# A nanobody against a bacterial transposase DDE domain protein

An arginine projects from a helix of the target, a bacterial transposase DDE domain-containing protein, and meets a cluster of aromatic, polar and acidic side chains on the starting nanobody. Every structure and outcome here comes from computer prediction, and none from experiment.

Target: MKKTRFVSSDPELQLRGRLVRSLGALRKMLPGSFVERRRRCGRPNCRCADGQHLHSQYQLSVLAEGKLKTYNVPAAQAELVRHRVGLHRRFEKAAAMISALNLRRWLRQSKPREQ

Starting nanobody: QVKLQQSGGGLVQPGGSLRLSCAASESISGIYIMGWYRQAPGNQRELVATIFDDGSTIYADSVKGRFTISRDNAKNTVYLQMNNLEPGDTAVYYCNLLVIRRGNRPADYWGQGTQVTVSS

Predicted structure:
Amino acid sequence: MKKTRFVSSDPELQLRGRLVRSLGALRKMLPGSFVERRRRCGRPNCRCADGQHLHSQYQLSVLAEGKLKTYNVPAAQAELVRHRVGLHRRFEKAAAMISALNLRRWLRQSKPREQ
Amino acid sequence: QVKLQQSGGGLVQPGGSLRLSCAASESISGIYIMGWYRQAPGNQRELVATIFDDGSTIYADSVKGRFTISRDNAKNTVYLQMNNLEPGDTAVYYCNLLVIRRGNRPADYWGQGTQVTVSS
């Protein structure tokens, strides 16, 4: 009798597998926080001086080696950088879910003593 | 702290139907998974059906085509419609919410359990 290698009857493993497979699409993630600021440029004859036509300024802030660094993001790249930072958020959430599922399974099977 | 309040369940004959409900005590924001597990005496708790925050679903093979998980976001409630019930569906059914909180901290909540008995 030939044993099947796929056990489709364990939906919890299907759930974990779906989360694991989602990680590959996140490979271009960027760290940090993306912020859009609307600001006046400070020139009196610019349209932004009236407070109704503010300029957009885009920033990426990254914590590296215990130090917060802030980068100016060119407007042409703003949507791309926002998206790639969002990929990192999704990666962190997926990783947290995978590890939480693994802990649930380990506790159910091993029944370790809690201290 | 989210509390999950279950309702529904009971005794039903084979071929019958039941609908389980699970109401969360507050709105759930962020990335989450809700679902139903069941546990028969002497067995481990097993996943029956789950629904993701994007509405996609996963079912155990043993319940596909008979059970339907759905969600009403306005009521913070998930449902399990169970049709064509079989004696093997007899178990305590538990609602589950796995949510990722701020700081990527998982929070895993369980309902109190609802008995479903399928017996002639």

Numbering runs sequentially along each chain, with no antibody scheme. That arginine is the target's Arg104, and the site spans two helical stretches, roughly Ser9 to Leu19 and Glu92 to Arg108. Each round swaps nanobody residues in the reference, the best design so far.

Round 1. Ile100Val shortens a CDR3 side chain that rests on the target's Lys93, Ala96 and Met97. Predicted binding is essentially unchanged, and the starting design remains the reference. Valine reaches the same residues, so the extra carbon seems dispensable.

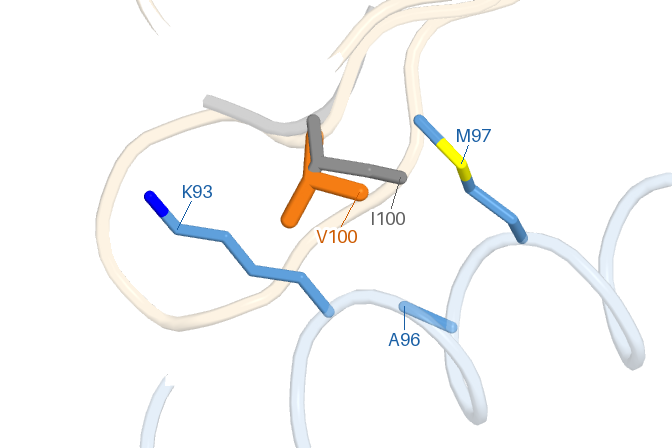
Ile100Val beside target Lys93, Ala96 and Met97, with the old side chain gray, the new one orange and the target blue. In every panel, a dashed line is a polar contact in that particular model; the text goes by what most predictions agree on, which may be fewer bonds.

Round 2. Thr57Ser alters a CDR2 residue that grazes the target's Arg18, while Ile100Thr puts a hydroxyl where isoleucine meets Lys93, Ala96 and Met97. The pair is predicted to bind about as well, and is not kept. Ser57 still grazes Arg18, and Thr100 retains only Lys93. New contacts may compensate, from Ile33 to target Leu19 and from Pro106 to target Ala96.

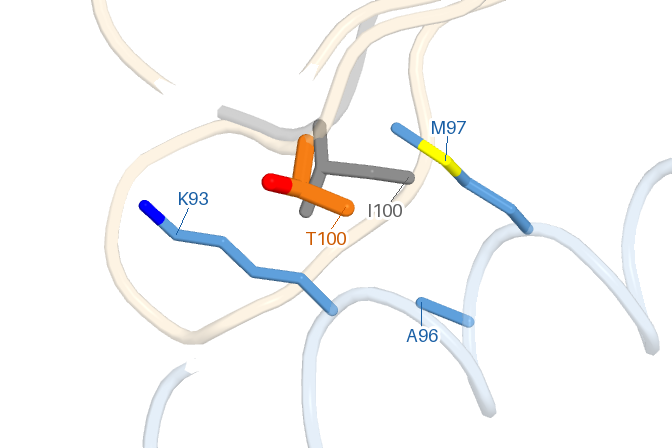
Ile100Thr with target Lys93, Ala96 and Met97.

Round 3. Ile33Lys replaces a CDR1 residue packed against the target's Leu15 and Met97. This variant is predicted to bind much more weakly and is dropped. It has no reliable placement on the target, plausibly because a charged amine is costly to bury between hydrophobic side chains.

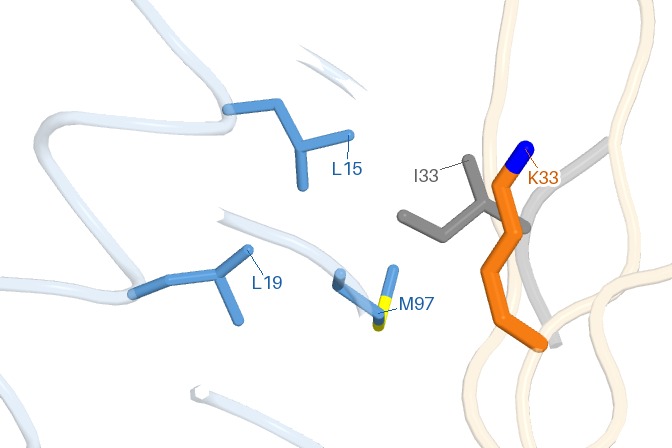
Ile33Lys with target Leu15, Leu19 and Met97.

Round 4. Ile31Leu moves the branch point of a CDR1 side chain lying on the target's Lys93 and Met97. The design is predicted to bind more tightly and becomes the reference. Leucine touches the same partners, and the nanobody's Asn104 actually loses its hydrogen bond to target Glu92, so the contacts do not explain the gain.

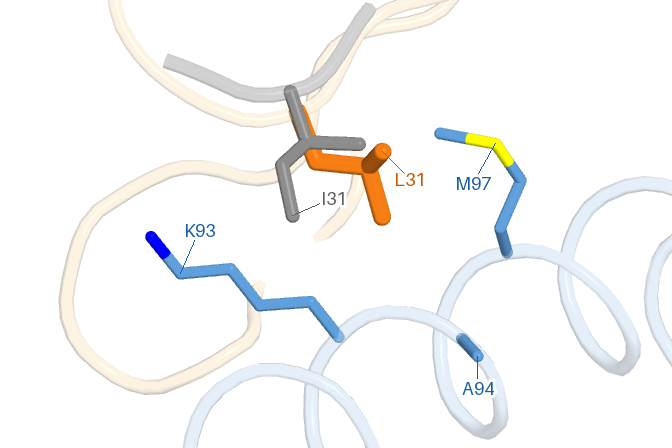
Ile31Leu with target Lys93, Ala94 and Met97.

Round 5. Asp54Asn neutralizes a CDR2 residue salt-bridged to the target's Arg18, and Leu98Ser shrinks a CDR3 residue seated on Met97, Ala100 and Leu101. Much weaker binding is predicted, so both are discarded. The model settles on no convincing arrangement. Stripping leucine from a hydrophobic patch could do that, but this round cannot separate the swaps.

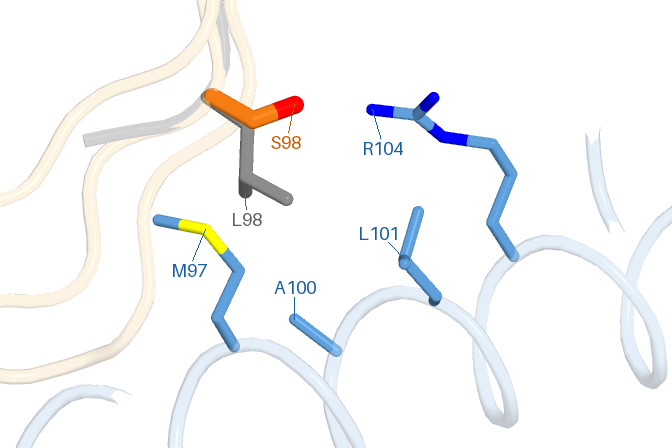
Leu98Ser, with the variant laid onto the earlier design's pose, near target Met97, Ala100, Leu101 and Arg104.

Round 6. Tyr32Ile changes a CDR1 residue that brushes the target's Met97, and Phe52Tyr adds a hydroxyl to the CDR2 ring covering Leu15, Arg18 and Leu19. Together they are predicted to bind far more weakly, and the reference stands. Ile32 makes no consistent contact, while Tyr52 keeps Leu15 and Arg18 but loses Leu19. The hydroxyl may sit poorly among leucines, though either swap could be responsible.

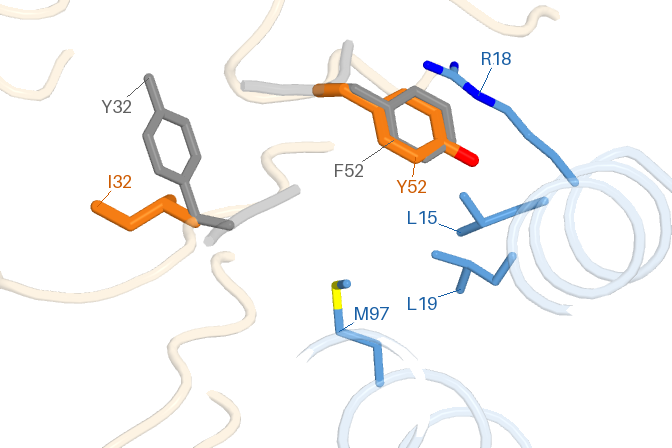
Phe52Tyr and Tyr32Ile with target Leu15, Arg18, Leu19 and Met97.

Round 7. Tyr32Arg puts a charge at that same glancing contact with target Met97. The prediction hardly moves, and tyrosine stays. Arginine also just brushes Met97, suggesting a peripheral position. Elsewhere, target Leu19 trades Phe52 for Ile33 as a partner, and Ala60 leaves target Pro11.

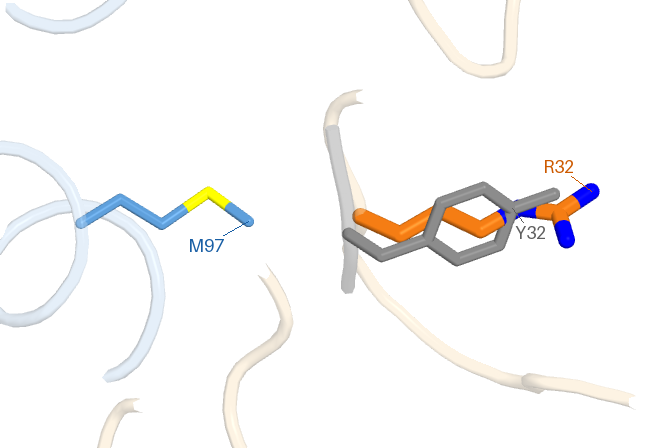
Tyr32Arg with target Met97.

Round 8. Tyr59Gln removes a CDR2 ring that skims the target's Pro11 and Gln14. The variant is predicted to bind much as before and is set aside. Glutamine skims only Pro11, and Thr50 picks up target Leu15. The ring probably contributes little.

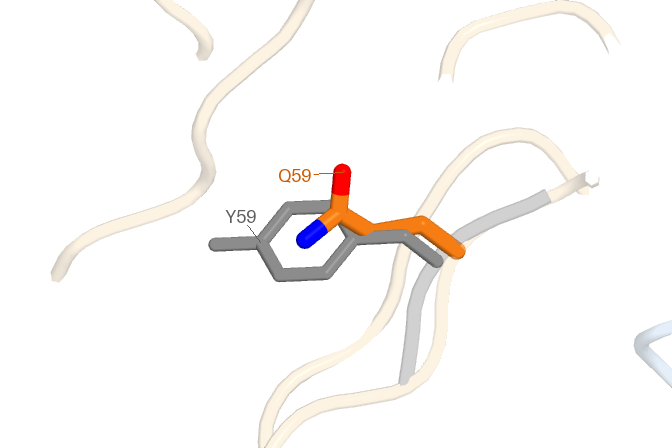
Tyr59Gln, with no target residue close enough to draw.

Round 9. Leu31Asn substitutes a polar side chain of similar size for the leucine on target Lys93 and Met97. There is no clear change in predicted binding, and leucine is retained. Asparagine keeps only Lys93, and Phe52 loses target Leu19. Hydrophobic contact with Met97 therefore seems optional at position 31.

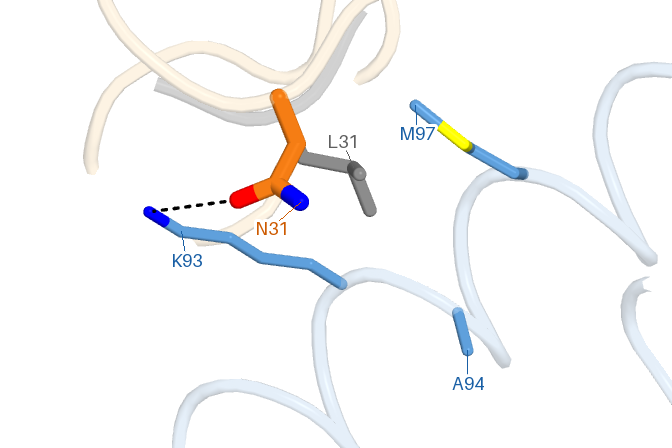
Leu31Asn with target Lys93, Ala94 and Met97.

Round 10. Asp54Asn now comes alone, at the salt bridge to target Arg18. Predicted binding holds level, leaving the reference in place. Asn54 has no persistent contact, but the backbone of Thr57 gains a hydrogen bond to Arg18, perhaps compensating. This points to Leu98Ser as the main cause of the loss in round 5.

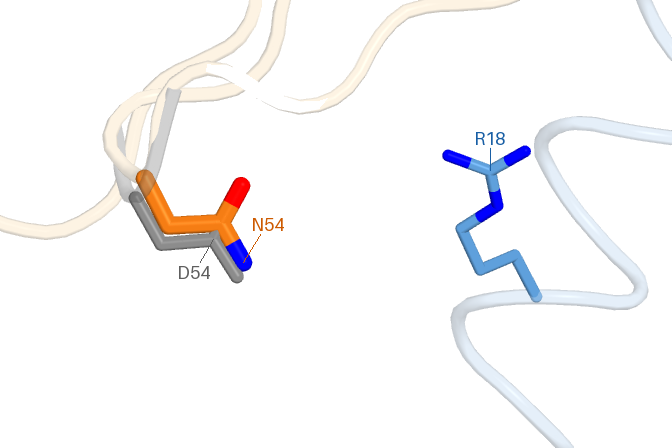
Asp54Asn with target Arg18.

Round 11. Ser56Gly removes a CDR2 hydrogen bond to the target's Arg18, and Ile58Val trims a neighbor resting on Gln14 and Leu15. This combination is predicted to bind more tightly, and both swaps enter the reference. Gly56 only grazes Arg18, Val58 lies on Pro11 and Leu15, and Thr50 also reaches Leu15. Smaller side chains may let CDR2 settle better against the helix, but neither swap can be credited alone.

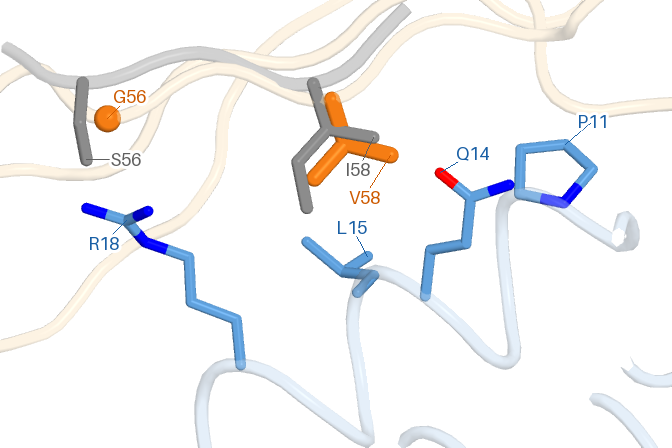
Ile58Val and Ser56Gly with target Pro11, Gln14, Leu15 and Arg18.

Round 12. Phe52Ile replaces the ring over target Leu15, Arg18 and Leu19, and Ile100Val again shortens the residue on Lys93, Ala96 and Met97. The result is predicted to bind much more weakly, and neither is kept. Ile52 touches only Arg18, Val100 loses Lys93, and Asn104 leaves target Glu92. Since Ile100Val was neutral in the starting design, the likelier cause is isoleucine's failure to cover the leucines.

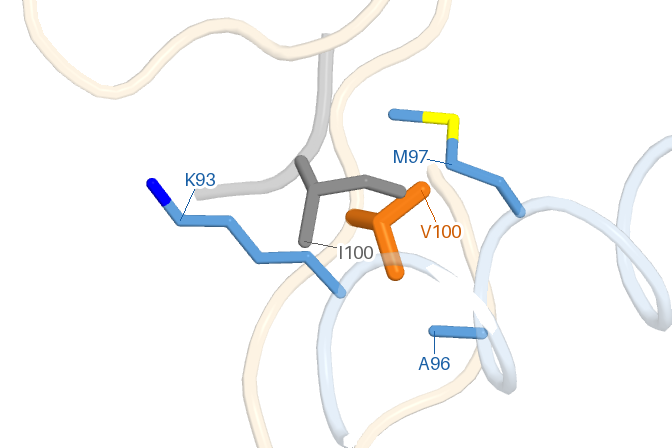
Ile100Val with target Lys93, Ala96 and Met97.

Round 13. Val99Ile enlarges a CDR3 residue with no regular target contact. The design is expected to bind about equally well, so valine stays. Isoleucine finds no partner either, and presumably points away from the interface.

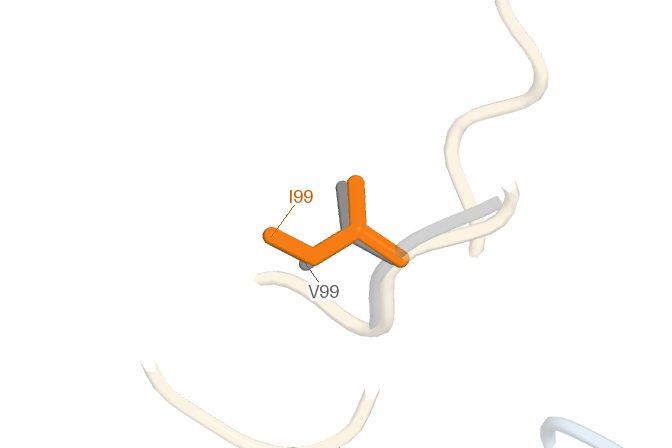
Val99Ile, with no target residue near enough to show.

Round 14. Ile100Tyr brings a large ring to the spot on target Lys93, Ala96 and Met97. Predicted binding weakens sharply, and the swap is rejected. Tyrosine keeps Lys93 and Ala96 but not Met97, while Leu47, Thr50 and Asn104 lose target Glu12, Leu15 and Glu92, respectively. Threonine also gave up Met97 without apparent cost, so bulk is the better explanation: the ring may lever the nanobody out of position.

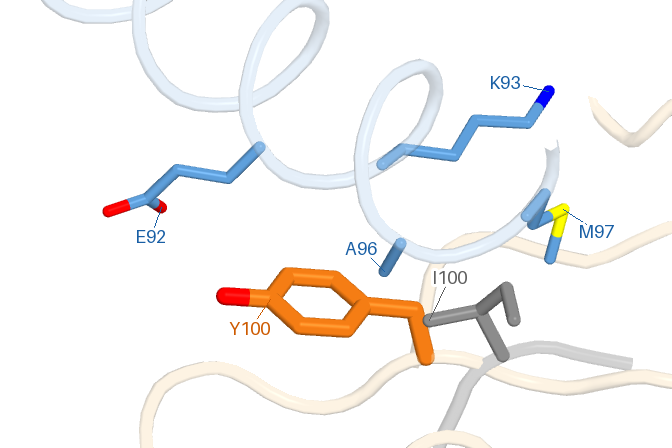
Ile100Tyr with target Glu92, Lys93, Ala96 and Met97.

Round 15. Asp53Ser removes a CDR2 charge that has no stable partner on the target. The predicted affinity is similar, and the reference carries on. Serine makes no stable contact either, which probably explains the indifference.

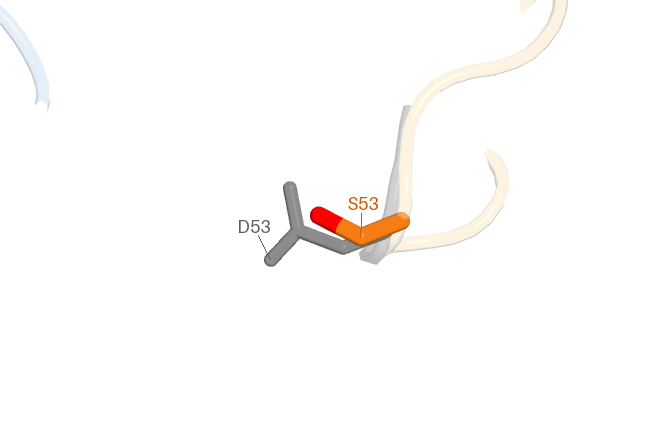
Asp53Ser, with no target residue within drawing range.

Round 16. Gly56Val adds a side chain where glycine grazes the target's Arg18. Binding is predicted to be neither tighter nor weaker, and glycine remains. Valine packs against Arg18, but Ile33 loses target Leu15 and Ala60 loses target Pro11, so the changes may cancel.

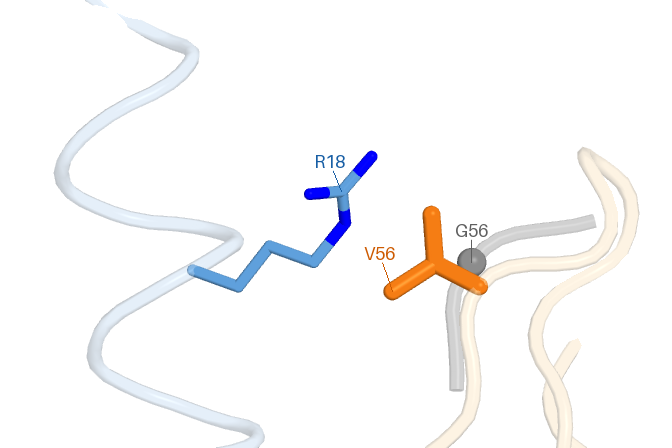
Gly56Val with target Arg18.

Round 17. Ile33Val shortens the residue on target Leu15 and Met97, while Thr50Leu enlarges a CDR2 residue that also touches Leu15. The pair is predicted to bind far more weakly and is not adopted. No dependable docking emerges. A gap at 33 or crowding at 50 could each spoil the fit around Leu15.

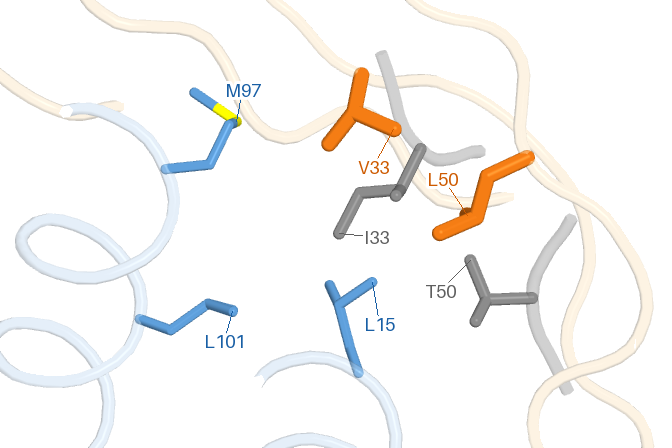
Ile33Val and Thr50Leu with target Leu15, Met97 and Leu101.

The best design is the round 11 reference, carrying Ile31Leu, Ser56Gly and Ile58Val. It is predicted to bind much more tightly than the starting nanobody, although confidence in its interface is only moderate.

Final nanobody: QVKLQQSGGGLVQPGGSLRLSCAASESISGLYIMGWYRQAPGNQRELVATIFDDGGTVYADSVKGRFTISRDNAKNTVYLQMNNLEPGDTAVYYCNLLVIRRGNRPADYWGQGTQVTVSS

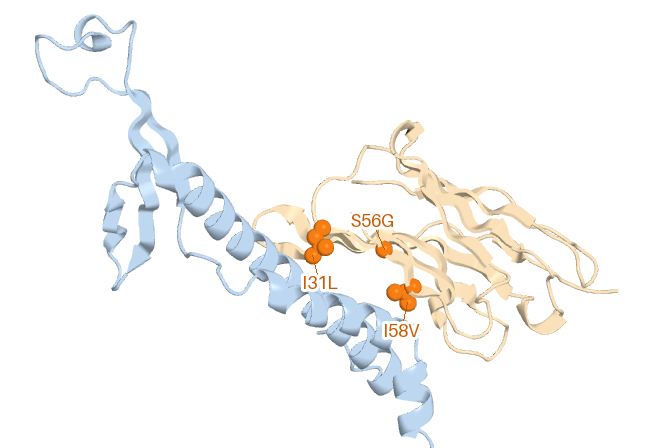
The final complex, with the target pale blue, the nanobody pale orange and side chains that differ from the start as orange spheres.

The predictions favor close, nonpolar cover for the target's Leu15, Leu19, Met97 and Leu101, supplied by the nanobody's Ile33, Phe52 and Leu98. The evidence for the last two comes from paired swaps. Position 100 suits a compact, branched side chain. The favored design has leucine at 31, though asparagine does about as well, and glycine at 56 together with valine at 58.

Around target Arg104, the model retains hydrogen bonds from Tyr37 and Asn96, a salt bridge from Asp108 and packing from Trp110, none of them tested by a swap. The nanobody's salt bridge to Arg18 appears replaceable, and positions 32, 53, 59 and 99 each tolerate a single swap. The predictions argue against lysine at 33, a bulky ring at 100 and valine at 33 combined with leucine at 50, and more tentatively against serine at 98 or replacing the phenylalanine at 52.